# Designing a minibinder against an Aureimonas BLUF domain-containing protein

The target was a BLUF domain-containing protein from Aureimonas.

Target sequence: MLIRLTYASLLAHDCGPTCINDIVALSAPANQSRGITGVLAVDGERVLQILEGPKEAVVQLYEHIRKDDRHHGVVELDRAIIKAPHFEAWGMVKRSMADAVMLSETL

Starting binder sequence: QTKAERYVEFARETLRVEEESARRAGDEAALRRVREEREELDRLAREYRESGDPALKRALIRRFLFNV

Co-folded model of the target and the binder:
């Protein structure tokens, strides 16, 4: 069963571009091995991420993401059962915040 | 919990973080701005809950959540 999960969070004050990339990089090997795709947008301290994939894989990744001390205020904005992934690109794709917000509103 | 309530929840977390930062810095002007923003957020959230107006949802998303 495939799901799409959207969440937002706030990066810790001292989490710069390298810190953000570490969060994304920590997720990347799990994305590949578990069939997880999606979108990541970062604007200042604000993060929006859309995750798609097998329910158990996405939920496990999200729980790890929630526990990461390098961000806080994590809120799940949406979760839906899907028939097929929307994102054709392999892995996690970075998009502008404007694009990611529009995707989260339309998908 | 409705989707709109989740957007309001994230907006409140954003303001809580801004309040913590302002308190740590001793920035009284910033604390006053956070209080005013929280009052405005509560008003917009109430109006959206009462009317369901899509324009208010867009205002919540763009003004308070993602600055887009």

Every structure and binding outcome described here came from computation, not from experiment.

## The binder's first and third helices

Round 1 introduced Y7I/K57F into the starting design, and the pair was predicted to diminish binding. Binder Tyr7, in the first helix, had rested against target Leu77, while binder Lys57, in the third, had no consistent partner. The variant could not be placed reliably on the target, so neither mutation could be singled out. Both were dropped.

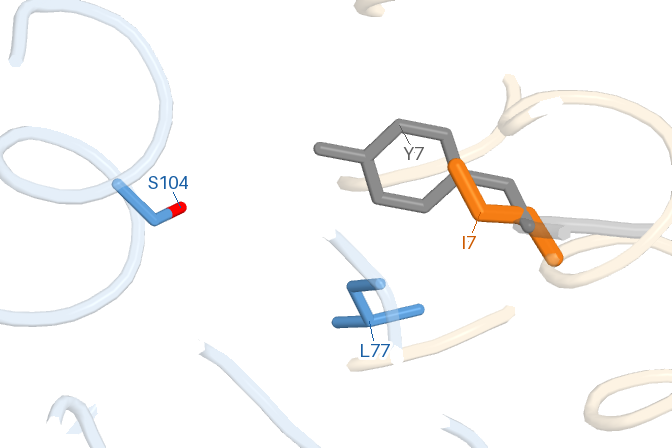
Y7I near target Leu77 and Ser104, with the old side chain in gray, the new one in orange and target residues in blue. In every panel, a dashed line is a polar contact in that particular model; some don't hold up in repeat predictions, and the text doesn't count them.

Round 2 made L65M in the third helix, and computed binding went up sharply. Binder Leu65 had formed a backbone hydrogen bond to target Arg46, whereas Met65 lay against target Leu48 and Met97. Methionine is longer and more flexible than the branched leucine, which probably let it reach this hydrophobic patch. The variant became the best design so far.

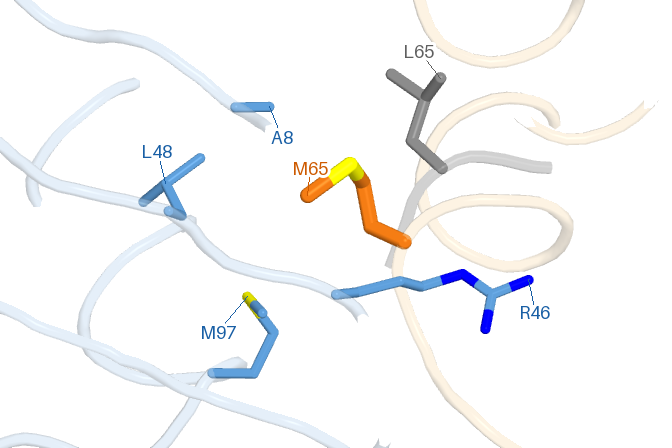
L65M with target Ala8, Arg46, Leu48 and Met97.

With K3E/V17I in round 3, the binder was predicted to bind far more weakly. In its first helix, Val17 had touched target Leu10, while Lys3 had contacted target Asp78, hydrogen-bonded to Ser104 and formed a salt bridge with Glu105. A glutamate between those acidic residues would plausibly be repelled, but with paired mutations and no dependable model of the complex, the cause stayed uncertain. Neither was kept.

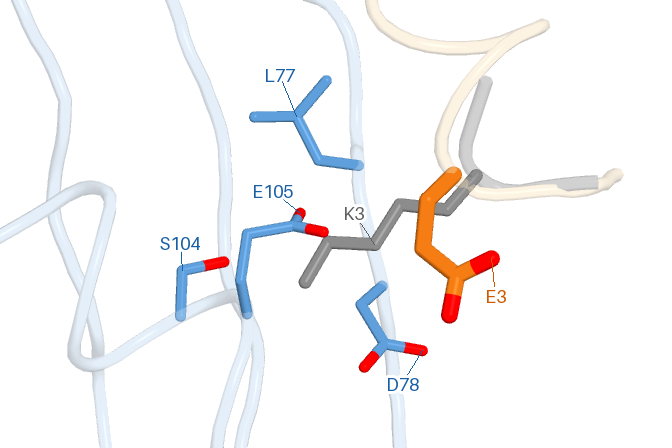
K3E, with the variant laid onto the earlier design's pose, beside target Leu77, Asp78, Ser104 and Glu105.

Round 4 tried F10W, and the predicted effect was strongly negative. Binder Phe10 had reached from the first helix to the target's strand residues Ala8, Ser9, Leu10 and Val75. No trustworthy arrangement emerged for tryptophan, suggesting that its larger double ring did not fit the same surface. Phenylalanine stayed.

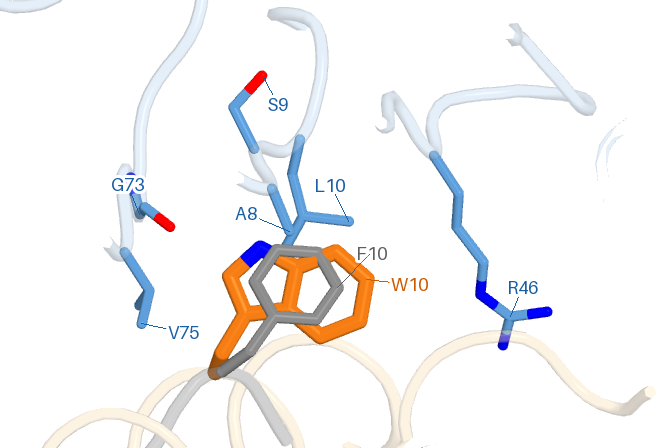
F10W among target Ala8, Ser9, Leu10, Arg46, Gly73 and Val75.

In round 5, E37D/M65L was predicted to diminish binding greatly. Binder position 37, in the second helix, had no lasting contact as either glutamate or aspartate. Leucine at binder position 65 recovered the backbone hydrogen bond to target Arg46 but gave up the packing with Leu48 and Met97. Since this reversed round 2, it was the likelier cause, and the pair was discarded.

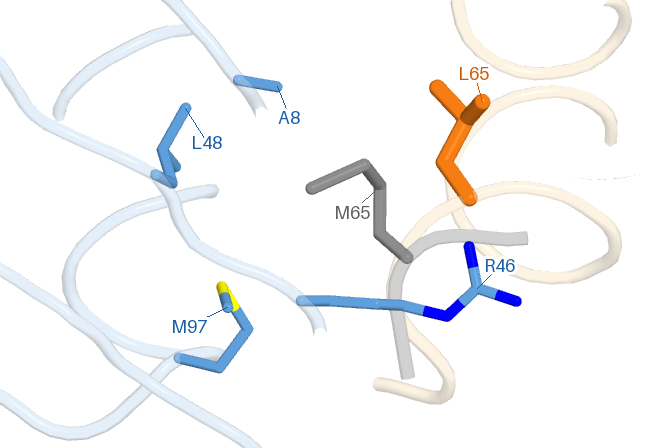
M65L beside target Ala8, Arg46, Leu48 and Met97.

## Along the target's strands

Round 6 combined E13Q/F64D, and computed binding went down steeply. Binder Glu13 had touched target Gly73, but Gln13 found no regular partner. Binder Phe64 had made a backbone hydrogen bond to target Arg46, whereas Asp64 formed a salt bridge with target Arg95 and leaned on Leu103. The binder shifted, and its Lys3 gained a salt bridge to target Asp78. The new charge may have drawn it into a poorer position, although the mutations were not separated. Neither was carried forward.

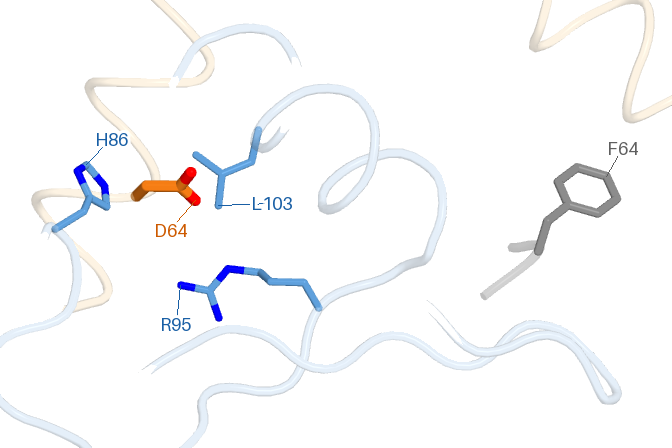
F64D, with the old binder laid onto the new pose, near target His86, Arg95 and Leu103.

The R6L variant of round 7 was predicted to bind much more weakly. Binder Arg6, in the first helix, had lain across target Val75 and Leu77 while hydrogen-bonding to the backbone of Glu76. Leucine preserved the packing, but its side chain cannot donate a hydrogen bond. That loss probably outweighed a new bond from binder Asn67 to target Arg46, and arginine was retained.

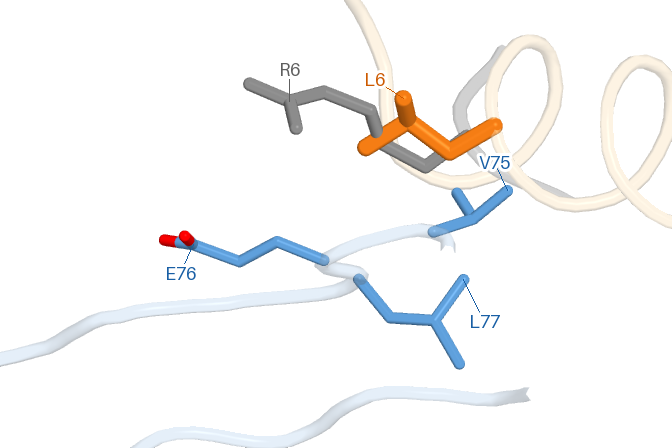
R6L alongside target Val75, Glu76 and Leu77.

Round 8 tested F64W, with a negative predicted effect. Binder Trp64 made the same backbone hydrogen bond to target Arg46 as phenylalanine had. Elsewhere, binder Lys3 gained a salt bridge with target Asp78, and binder Phe10 met target Arg46. These contacts did not explain the decline, and the mutation was set aside.

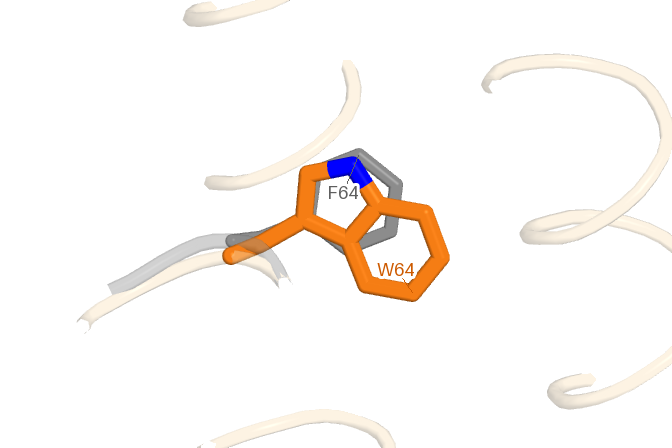
F64W, with no target residue close enough to be drawn.

Under T14L in round 9, computed binding went down. Binder Thr14, in the first helix, had touched target Leu10; leucine reached both Leu10 and Arg46, and the salt bridge from binder Lys3 to target Asp78 appeared again. The longer side chain may have been an awkward fit, though the contacts alone showed no defect. Threonine remained.

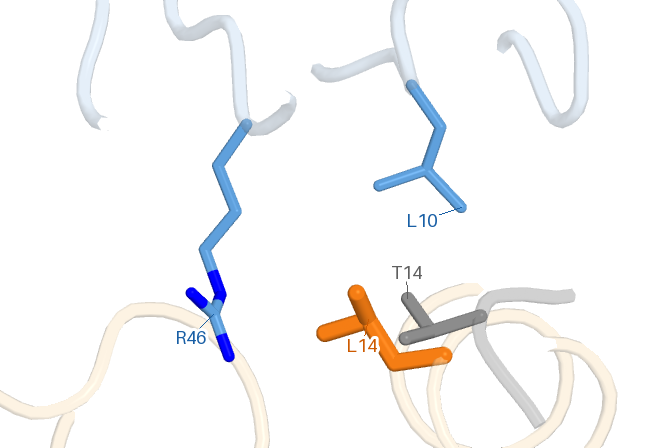
T14L next to target Leu10 and Arg46.

Round 10 brought M65Y, which was predicted to diminish binding severely. Binder Met65 had nestled against target Leu48 and Met97, and with tyrosine the complex could not be modelled with confidence. A rigid ring tipped with a polar hydroxyl may suit this patch less well than a pliable nonpolar chain. The best design so far still carried only L65M.

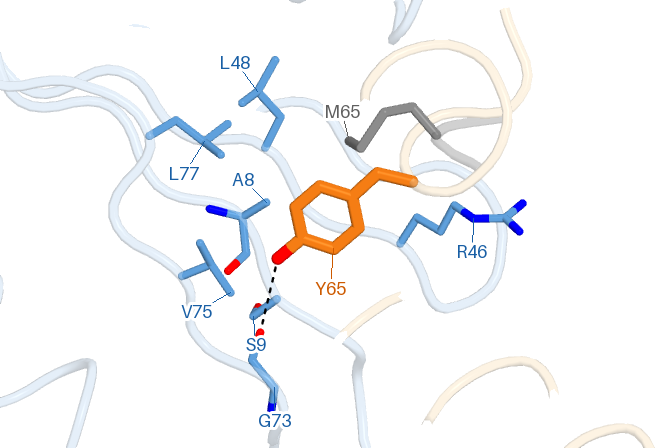
M65Y among target Ala8, Ser9, Arg46, Leu48, Gly73, Val75 and Leu77.

## Around the target's C-terminal helix

In round 11, K57Y was predicted to boost binding. In the best design so far, binder Lys57 had formed a salt bridge with target Glu105. Tyrosine hydrogen-bonded to that glutamate and also packed against it, so a ring bearing a hydroxyl apparently served better than the charge. Phenylalanine, tried here in round 1, lacks the hydroxyl, but Y7I clouded that comparison. K57Y was carried forward with L65M.

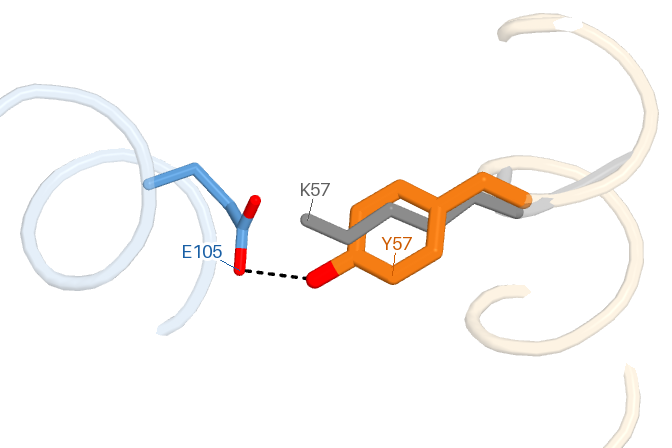
K57Y beside target Glu105.

Round 12 paired K3Y/R24S, and the predicted effect was heavily negative. Binder Lys3 had formed salt bridges with target Asp78 and Glu105, hydrogen-bonded to Ser104 and touched Leu77. Binder Arg24, farther along the first helix, had only grazed target His13. The variant had no reliable placement, so loss of the lysine's network was a likely but unproven cause. Both mutations were dropped.

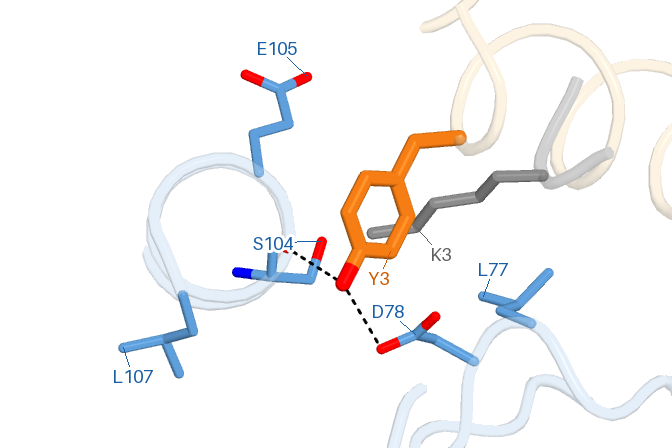
K3Y near target Leu77, Asp78, Ser104, Glu105 and Leu107.

Round 13 made M65L alone, and the variant was predicted to bind far more weakly. Binder Leu65 again exchanged packing with target Leu48 and Met97 for a backbone hydrogen bond to Arg46. The changes spread: binder Lys3 lost contact with target Leu77 and a hydrogen bond to Ser104, and binder Ile61 left target Val101. New contacts from binder Tyr7 to target Glu105 and binder Val68 to target Ala98 did not compensate. Methionine was kept, and the reading of round 5 gained support.

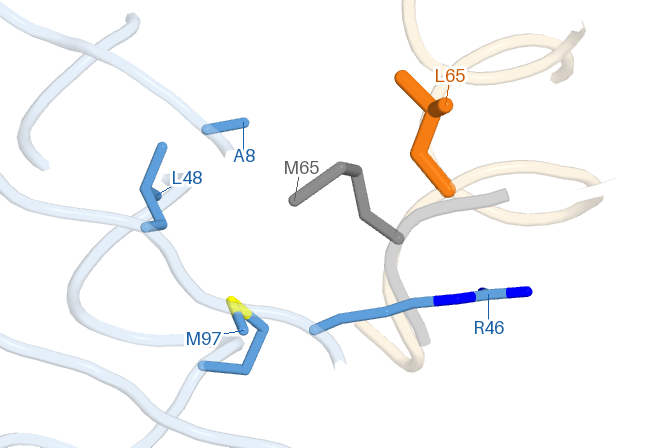
M65L with target Ala8, Arg46, Leu48 and Met97.

S51T, in round 14, left computed binding essentially unchanged. Binder position 51 lay in the second helix, where neither serine nor threonine engaged the target consistently, so the added methyl group presumably had little to act on. Serine stayed.

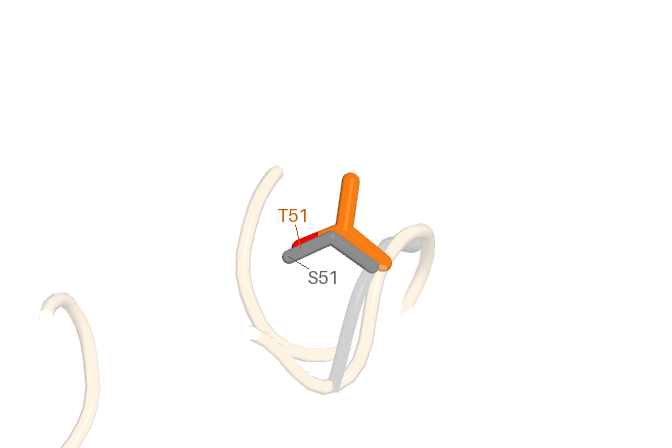
S51T, with no target residue near enough to be shown.

With K3L in round 15, computed binding went down sharply. Binder Leu3 merely touched target Glu105, without the lysine's salt bridges to Asp78 and Glu105 or its hydrogen bonds to Ser104. Binder Arg6 and Phe64 also lost their hydrogen bonds to target Glu76 and Arg46, respectively, and gains such as a bond from binder Tyr7 to target Ser104 did not make up the difference. This single mutation suggested that the positive, hydrogen-bonding tip of lysine helped hold the wider interface in place. It was not adopted.

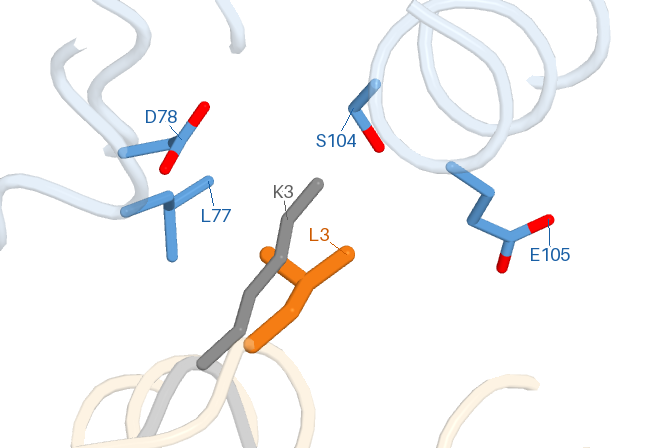
K3L beside target Leu77, Asp78, Ser104 and Glu105.

## Near target Arg46 and Met97

Round 16 tried F66Y, and the predicted effect was about neutral. Binder Phe66, in the loop after the third helix, had covered target Met97, Ala98 and Val101. Tyrosine kept Met97 and Ala98 but not Val101, and it added no hydrogen bond. The shared aromatic ring probably did most of the work, and phenylalanine was retained.

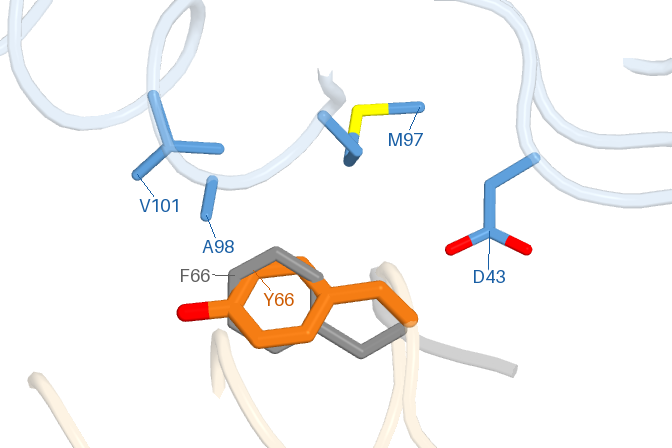
F66Y near target Asp43, Met97, Ala98 and Val101.

The T14V/F64A variant of round 17 was predicted to bind much more tightly. Binder Val14 kept threonine's contact with target Leu10 and added Arg46. Binder Ala64 preserved the backbone hydrogen bond to target Arg46, which needs no large side chain. Elsewhere, binder Tyr7 packed against and hydrogen-bonded to target Glu105, and binder Met65 reached target Val101. Binder Ile61 lost that valine, and binder Asn67 lost a backbone hydrogen bond to target Asp43.

Valine is nonpolar yet close to threonine in shape, so it may have fitted where leucine, with the same partners, had not. Less bulk at binder position 64 may also have let the helix settle. Neither mutation was tested alone, and both entered the best design so far.

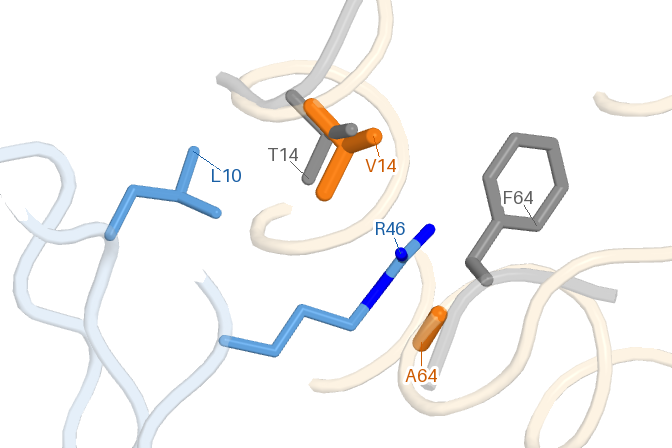
T14V/F64A with target Leu10 and Arg46.

Round 18 introduced M65W, which was predicted to diminish binding. Binder Trp65 kept methionine's contacts with target Ala8, Leu48, Met97 and Val101 and added Arg46, Val47 and Leu77. However, binder Lys3 lost its packing with target Asp78 and Glu105 and a hydrogen bond to Ser104. The rigid ring may have gained local contact at the expense of fit elsewhere, and it was not kept.

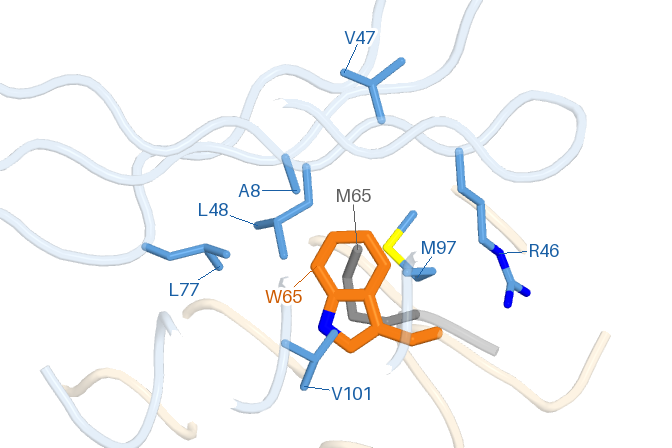
M65W among target Ala8, Arg46, Val47, Leu48, Leu77, Met97 and Val101.

## The interface as a whole

The best design overall came from round 17. It carried T14V/K57Y/F64A/L65M and was predicted to bind far more tightly than the starting design, with a confidently modelled interface.

Final binder sequence: QTKAERYVEFAREVLRVEEESARRAGDEAALRRVREEREELDRLAREYRESGDPALYRALIRRAMFNV

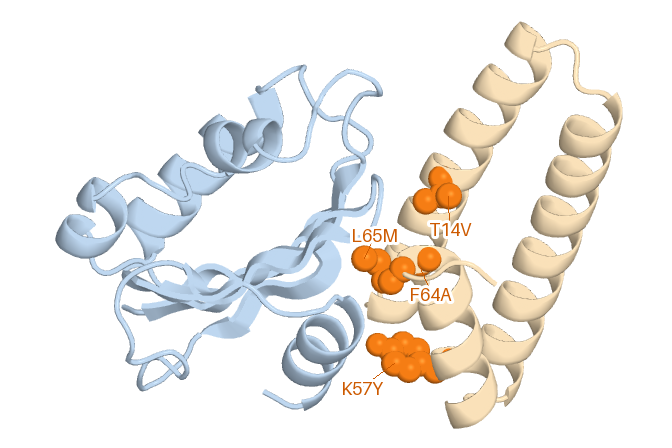
The whole final complex, with the target in pale blue, the binder in pale orange and side chains that differ from the start as orange spheres.

The predictions favored a binder with well-fitted nonpolar side chains. A flexible methionine at binder position 65 suited target Ala8, Leu48, Met97 and Val101. Phenylalanine at binder position 10 suited the target's strands around Leu10 and Val75, and either phenylalanine or tyrosine served at binder position 66. Valine at binder position 14 and alanine at 64 were favored as a pair near target Arg46.

They also favored specific polar partners: binder Lys3 for target Asp78, Ser104 and Glu105, binder Arg6 for the backbone of target Glu76, and binder Tyr57 for target Glu105. Binder Tyr7 engaged that glutamate too, though it was never changed alone.

The predictions argued against replacing binder Lys3 or Arg6 with leucine, and against tryptophan at binder position 10 or 64, leucine at 14, and leucine, tyrosine or tryptophan at 65. Added contact alone did not ensure tighter predicted binding; the favored side chains covered the target's hydrophobic surface while leaving the surrounding polar network intact.